Biochemist: How does a binder grip a site that combines a greasy patch, an exposed strand edge and acidic loops? The target is the bacterial endoribonuclease YbeY.

Target sequence: MTSIEIFNQYPQESIDIKPLRSLIDRVLKTEKWNFHINLIIVGDSEICRLNRLFLSTDDVTDVIAFSSGDDDPPGGEIYLSLDQAKIQAEEASESLLKAASRLTVHGILHLGGWDDVTDSDRDRMLKHGEVYLSGMR

Starting minibinder: MLTVAHVEVDANGRLTVVSTEEVDLSPDERARIRDRLRENGWLPLPRGRHIGILDGILYVLDADDEIIGANARDYRFYASR

The two are predicted to dock like this:
Amino acid sequence: MTSIEIFNQYPQESIDIKPLRSLIDRVLKTEKWNFHINLIIVGDSEICRLNRLFLSTDDVTDVIAFSSGDDDPPGGEIYLSLDQAKIQAEEASESLLKAASRLTVHGILHLGGWDDVTDSDRDRMLKHGEVYLSGMR
Amino acid sequence: MLTVAHVEVDANGRLTVVSTEEVDLSPDERARIRDRLRENGWLPLPRGRHIGILDGILYVLDADDEIIGANARDYRFYASR
């Protein structure tokens, strides 16, 4: 059975989680993944700390996916920076919800085994993810 | 006895398990590791568990901060480019 939990740990504001839950459910059903998903909404400070701790880089990232290969059901955690989602929403002239949704889909696809190491892989992954965002403003 | 995972960031920028080791940690060693992990920071997980890395070794801790080991399981950590 799939399990979807969303935790807002971003102190300054909240985002409507109902559309995010519906999106995650739709991705899991379409991909036929029986996953547990914990989406954790954080800010730049926390996501940078995790990136530094685990990958030894000071680069800012917008989404982190973590999984343990022995979970039953499989799946994992997605850490999403709302600070980065806000910047990306402004840059693309789109809603915060759409930008956060894009990052959420990207995280789920990583948990499903998608890879963005090469520019070609990243392009395929981003194009696949955009299907799930169709019609969002 | 605990199984610990030695980890490295690979050429693709991913955290990977490169080997495992069985260790017998004394109470004093466990206390020192817990102290260093608290100072260094961790990844919080559901139900109070957390994961930290110290000297290239991945440690899993329970809700009481007791080290419960990391087996040879596939730990995957991806950060968006």
């Amino acid at each position: 059975m799939t399990s979807i939990e969303i935790f807002n740990q971003y102190p300054q504001e909240s985002i409507d989680i109902k559309p995010l839950r519906s999106l995650i459910d739709r991705v899991l059903k379409t991909e036929k993944w029986n996953f547990h998903i914990n989406l954790i909404i954080v800010g730049d400070s926390e996501i940078c700390r995790l990136n530094r701790l685990f990958l030894s880089t000071d680069d800012v990232t917008d989404v982190i996916a973590f999984s343990s290969g022995d979970d039953d059901p499989p799946g994992g955690e997605i850490y999403l920076s709302l600070d980065q989602a806000k910047i990306q929403a402004e840059e693309a002239s789109e809603s915060l919800l759409k930008a956060a949704s894009r990052l959420t889909v990207h995280g789920i696809l990583h948990l499903g085994g998608w890879d963005d190491v090469t520019d070609s892989d990243r392009d395929r992954m981003l194009k696949h993810g955009e299907v799930y965002l169709s019609g969002m403003r | 006895m605990l199984t610990v995972a030695h980890v490295e960031v690979d050429a693709n920028g991913r955290l990977t398990v490169v080997s495992t080791e069985e260790v017998d940690l004394s109470p004093d060693e466990r206390a020192r590791i817990r102290d260093r992990l608290r100072e260094n920071g961790w990844l919080p997980l559901p139900r109070g568990r957390h994961i930290g890395i110290l000297d290239g070794i991945l440690y899993v801790l329970d809700a009481d901060d007791e080290i419960i080991g990391a087996n040879a399981r596939d730990y995957r950590f991806y950060a968006s480019r």

Structural biologist: The starting binder pairs its sixth strand with that edge and rests hydrophobic side chains around target Phe54 and Phe66. All structures and binding effects here come from computation, not experiment. Each round mutates the parent sequence, meaning the best binder so far.

Biochemist: What does tyrosine 78 to phenylalanine do?

Structural biologist: It ranks about level, so the parent sequence stays. This sixth-strand residue loses its packing against target Ala65 but keeps their backbone hydrogen bond and still touches target His110. The hydroxyl appears dispensable.

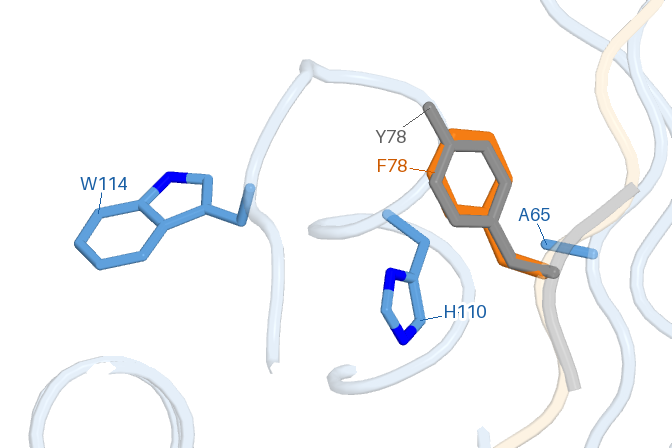
Tyrosine 78 (gray) to phenylalanine (orange), with target Ala65, His110 and Trp114 in blue. Dashes in these pictures mark polar contacts in a single prediction; the discussion ignores those that don't recur across predictions.

Biochemist: And next door, phenylalanine 77 to histidine?

Structural biologist: That underperforms badly in silico and is dropped. Phe77 nestles among target Leu50, Phe54, Leu55, Ile64 and Phe66. The variant has no reliable placement, but a polar ring probably suits those oily neighbors poorly.

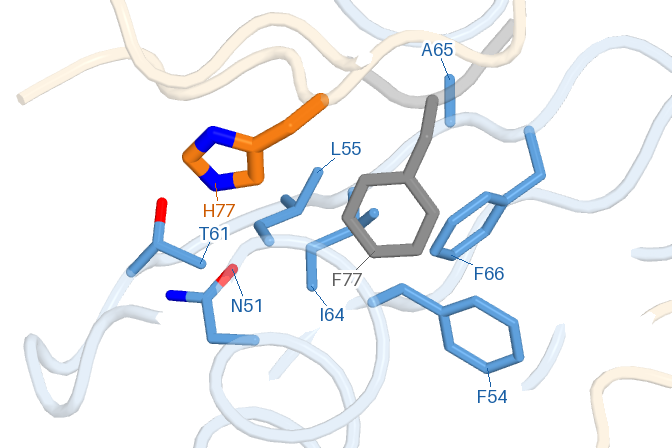
Phenylalanine 77 to histidine, near target Phe54, Leu55, Ile64 and Phe66.

Biochemist: Leucine 45 to tyrosine, on the third strand?

Structural biologist: It ranks far lower, so leucine stays. Leu45 lies against target Phe66 and Glu77, whereas the variant's binding mode is uncertain. A broad, rigid ring may not fit there.

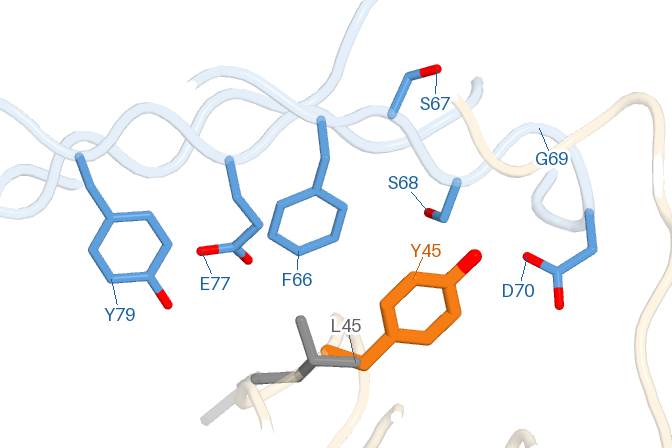
Leucine 45 to tyrosine, beside target Phe66, Glu77 and Tyr79.

Biochemist: What about arginine 32 to glutamate?

Structural biologist: The mutation is predicted to impair binding and is discarded. Neither side chain at this helix position makes lasting contact with the target, so contacts don't explain it.

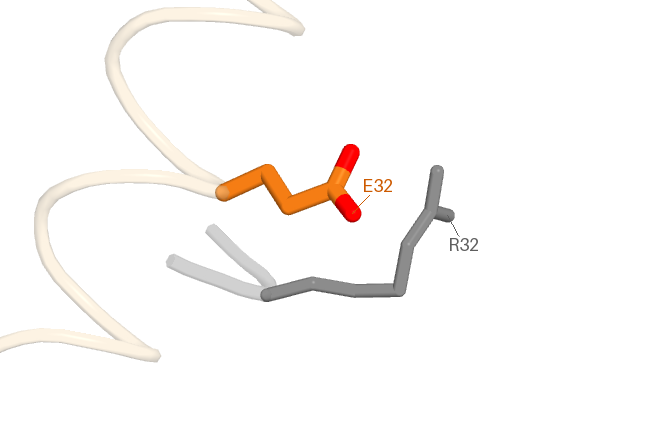
Arginine 32 to glutamate, with no target residue close enough to draw.

Biochemist: Isoleucine 51 to methionine?

Structural biologist: It ranks lower and isn't kept. Ile51 reaches from the fourth strand to target Phe54 and Phe66, while the variant can't be placed with confidence. Both residues are hydrophobic, so isoleucine's branched shape may matter.

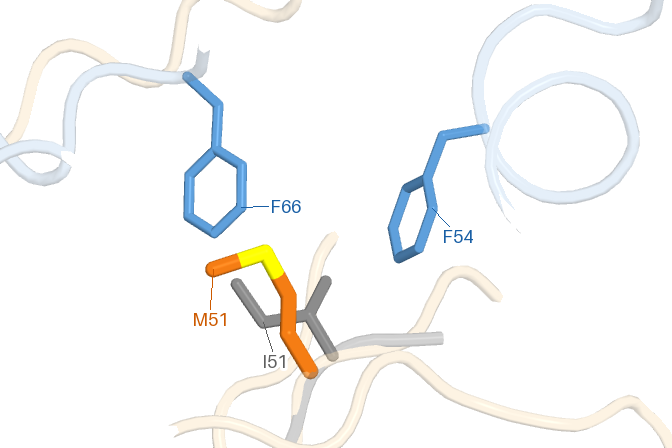
Isoleucine 51 to methionine, with target Phe54 and Phe66.

Biochemist: Suppose a round combines leucine 15 to arginine, aspartate 74 to histidine and arginine 81 to aspartate.

Structural biologist: The trio ranks far lower and is dropped. In the parent sequence, Leu15 touches target Phe54, Asp74 pairs backbones with target Gly69, and Arg81 hydrogen-bonds to the backbone of target Asp116 and Val117. No dependable pose emerges afterward. Charge on the greasy patch or an acid beside an acidic loop could hurt, but neither is isolated.

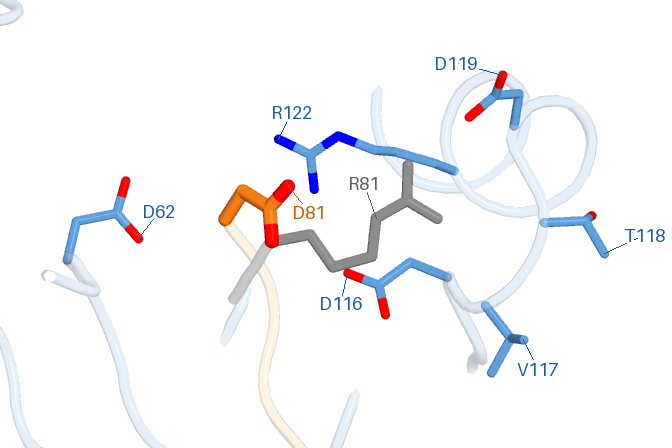
Arginine 81 to aspartate, overlaid on the earlier pose near target Asp116, Val117, Asp119 and Arg122.

Biochemist: How does leucine 45 to arginine fare?

Structural biologist: It outperforms the parent sequence in silico and replaces it. Arginine preserves the packing against target Phe66 and Glu77 and adds salt bridges to target Asp71 and Glu77. Unlike tyrosine, it offers a flexible stem with a positive tip, which plausibly suits this border between grease and acid. Binder Pro46 also gains contact with target Ile40, and binder Arg49 a salt bridge to target Asp70.

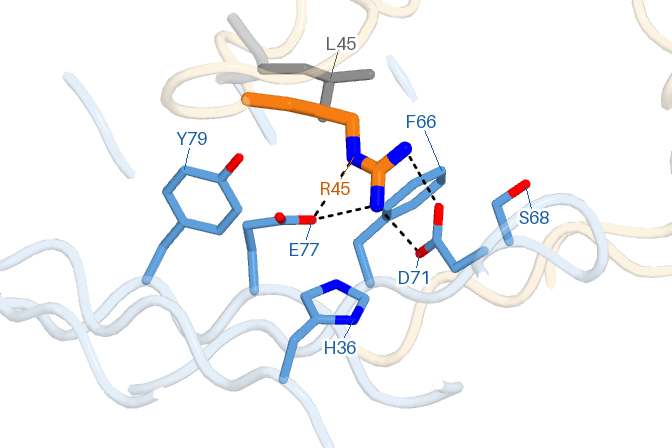
Leucine 45 to arginine, among target Phe66, Asp71 and Glu77.

Biochemist: Serine 80 to asparagine, in the binder's tail?

Structural biologist: This is predicted to improve binding and is carried forward. Serine hydrogen-bonds to target Asp62 and, through its backbone, to target Thr61 and Val63. Asparagine retains these and adds hydrogen bonds to target His106 and Arg122, presumably because its amide reaches farther. The backbone of binder Arg81 now bonds to target Arg122 too.

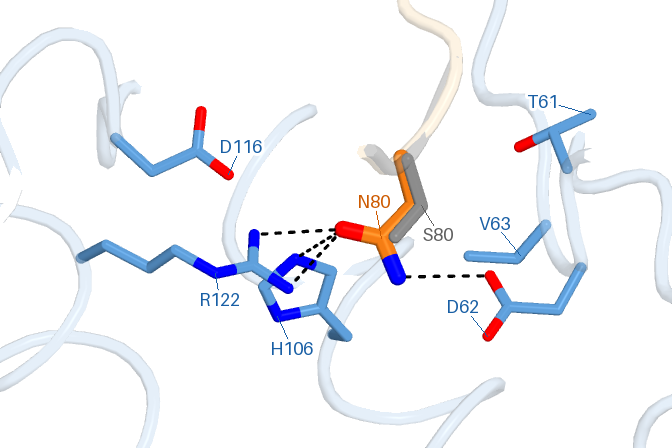
Serine 80 to asparagine, with target Asp62, His106 and Arg122.

Biochemist: And the binder's arginine 49 to asparagine?

Structural biologist: The ranking is essentially unchanged, and arginine stays. Neither fourth-strand residue holds a steady target contact in this comparison, suggesting that the bridge to target Asp70 is marginal.

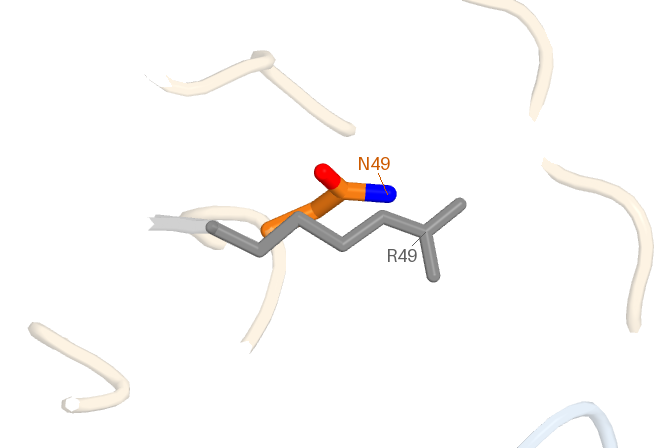
Binder arginine 49 to asparagine, with no target residue within drawing range.

Biochemist: Arginine 76 to lysine?

Structural biologist: It roughly ties with the parent sequence and isn't adopted. Both residues pair with target Ser67 backbone to backbone, which needs no particular side-chain tip.

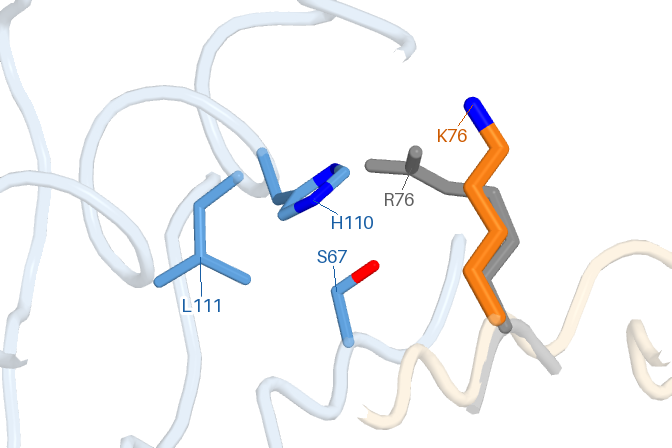
Arginine 76 to lysine, near target Ser67, His110 and Leu111.

Biochemist: What of leucine 43 to phenylalanine, arginine 76 to glutamine and phenylalanine 77 to leucine together?

Structural biologist: They rank far lower and are rejected. Positions 43 and 76 keep their partners, but Leu77 no longer reaches target Leu50. Binder Trp42 loses its backbone bond to target Arg49, and binder Ala72 and Tyr78 lose packing against target Asp70 and Ala65, respectively. Redistributed bulk may shift the fit, though no single mutation can be blamed.

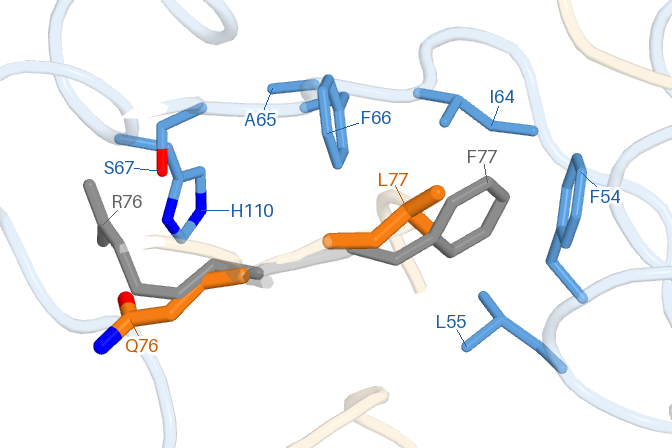
Phenylalanine 77 to leucine and arginine 76 to glutamine, with target Phe54, Phe66 and Ser67.

Biochemist: Asparagine 71 to leucine?

Structural biologist: Binding is predicted to be severely impaired, so asparagine remains. This loop residue only grazes target Asp70, and the variant has no trustworthy pose. Such slight contact doesn't explain the loss; perhaps the loop needs a polar residue.

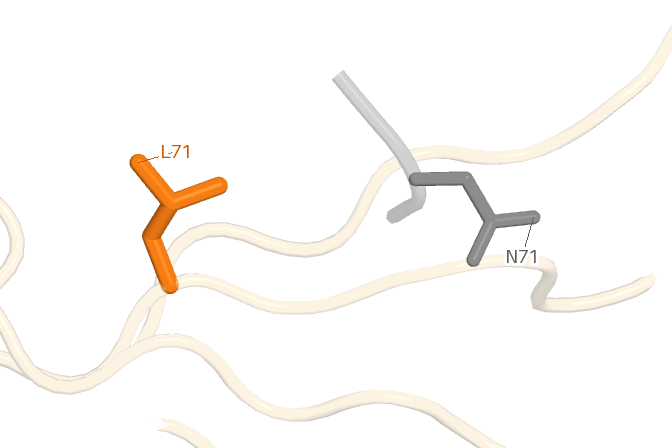
Asparagine 71 to leucine, overlaid on the earlier pose, with no target residue near enough to show.

Biochemist: Then isoleucine 53 to aspartate, aspartate 74 to arginine and asparagine 80 back to serine?

Structural biologist: That set underperforms heavily in silico and is discarded. It puts charge where Ile53 meets target Phe54, alters the residue paired with target Gly69, and removes the amide reaching target His106 and Arg122. The new pose is uncertain. The reversion probably contributes, given the earlier comparison, but the shares are unknown.

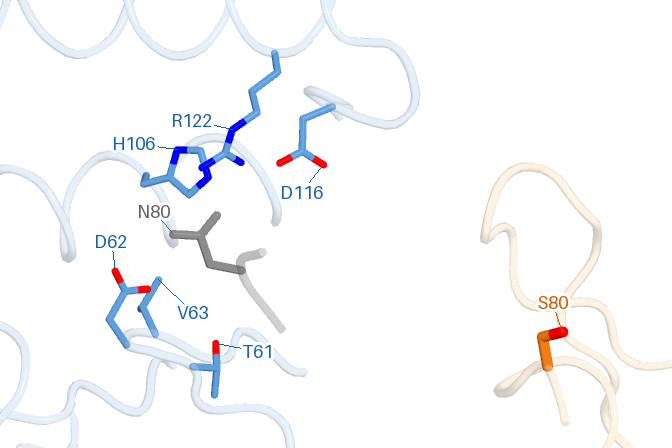
Asparagine 80 to serine, overlaid on the earlier pose beside target Asp62, His106 and Arg122.

Biochemist: Leucine 43 to glutamine?

Structural biologist: It ranks far lower, and leucine is retained. From the third strand, Leu43 presses against target Leu50, Phe54, Phe66 and Tyr79. The variant finds no convincing placement, probably because burying an amide there is costly.

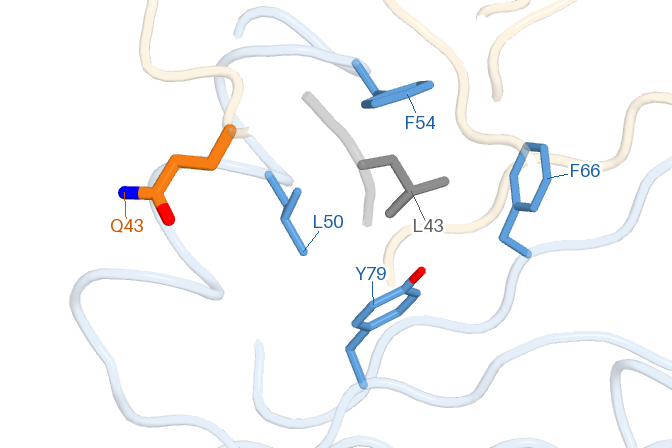
Leucine 43 to glutamine, amid target Leu50, Phe54, Phe66 and Tyr79.

Biochemist: How about proline 46 to tryptophan, isoleucine 51 to methionine and tyrosine 75 to threonine?

Structural biologist: Together they are predicted to impair binding greatly, and none is kept. Pro46, in a loop, touches target Phe7, Asn38, Ile40 and Glu77, while Ile51 and Tyr75 both meet target Phe66. The variant's contacts are unresolved. Methionine already ranks lower alone; the other mutations' effects can't be separated.

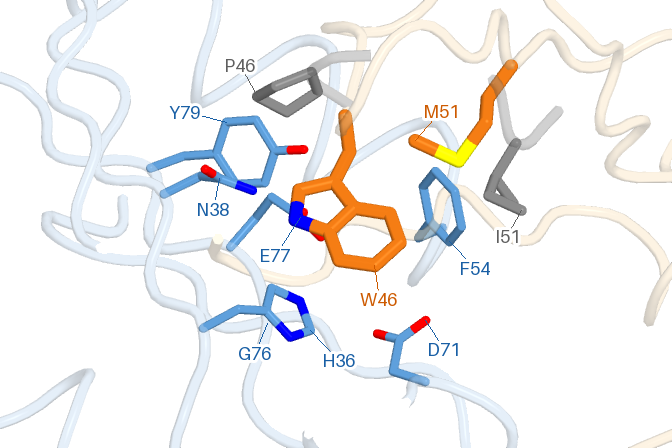
Proline 46 to tryptophan and isoleucine 51 to methionine, overlaid on the earlier pose near target Asn38, Phe54 and Glu77.

Biochemist: And proline 44 to alanine, asparagine 71 to glutamine and arginine 76 to lysine?

Structural biologist: This combination ranks higher and becomes the parent sequence. Ala44 keeps the backbone bond to target Tyr79 but loses proline's packing there, Gln71 still just brushes target Asp70, and Lys76 still pairs with target Ser67. Binder Tyr75 loses contact with target Phe66. These contacts don't explain the gain, and lysine alone makes little difference.

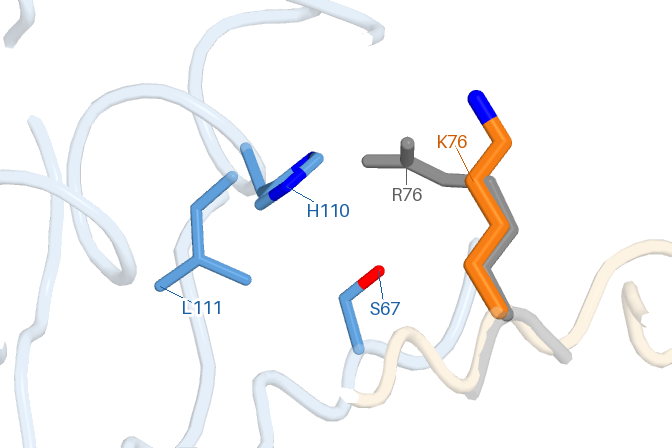
Arginine 76 to lysine, alongside target Ser67, His110 and Leu111.

Biochemist: Alanine 72 to histidine?

Structural biologist: It underperforms in silico, so alanine stays. Both loop residues touch target Gly69 and Asp70, and histidine adds a hydrogen bond to that glycine's backbone. Binder Arg45 gains one to target Ser68, but binder Pro46 loses contact with target Glu77. The added bulk may disturb the neighboring fit.

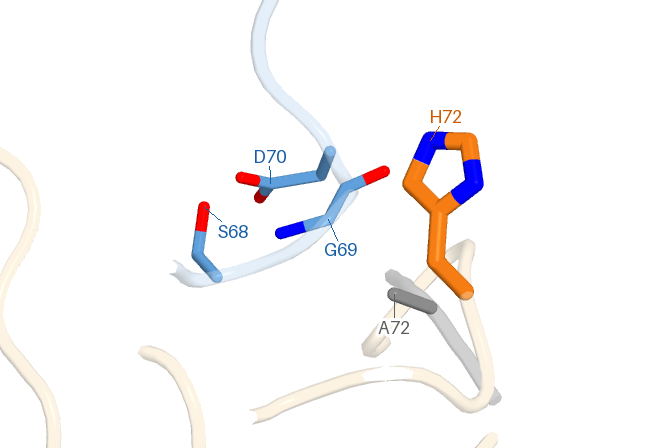
Alanine 72 to histidine, by target Ser68, Gly69 and Asp70.

Biochemist: Which design is best overall?

Structural biologist: The one carrying Ala44, Arg45, Gln71, Lys76 and Asn80. It ranks far higher than the start, with a confidently predicted interface.

Its sequence: MLTVAHVEVDANGRLTVVSTEEVDLSPDERARIRDRLRENGWLARPRGRHIGILDGILYVLDADDEIIGAQARDYKFYANR

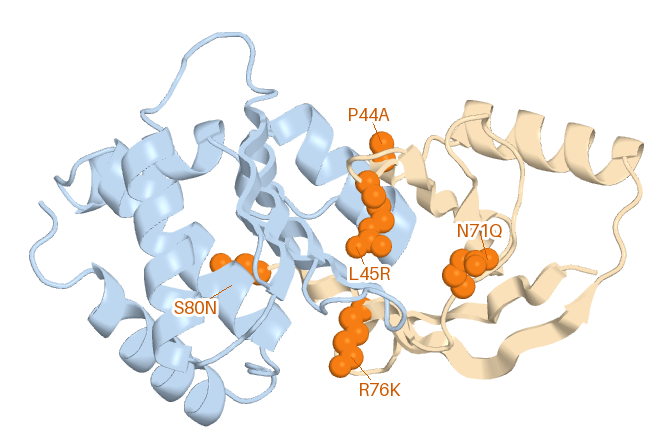
The final complex, with the target pale blue, the binder pale orange and the mutated side chains as orange spheres.

Biochemist: So what does this target want?

Structural biologist: The predictions favor a hydrophobic center, with binder Leu43, Ile51 and Phe77 covering target Phe54 and Phe66, flanked by binder Leu15 and Ile53. Binder positions 74, 76, 78 and 80 supply backbone pairing, with conservative swaps tolerated at 76 and 78. Around that center, the predictions favor a flexible cation at 45 for target Asp71 and Glu77, and an amide at 80 for target His106 and Arg122. They disfavor polar replacements at 43 and 77, methionine at 51, tyrosine at 45, leucine at 71, histidine at 72 and, even away from the interface, glutamate at 32.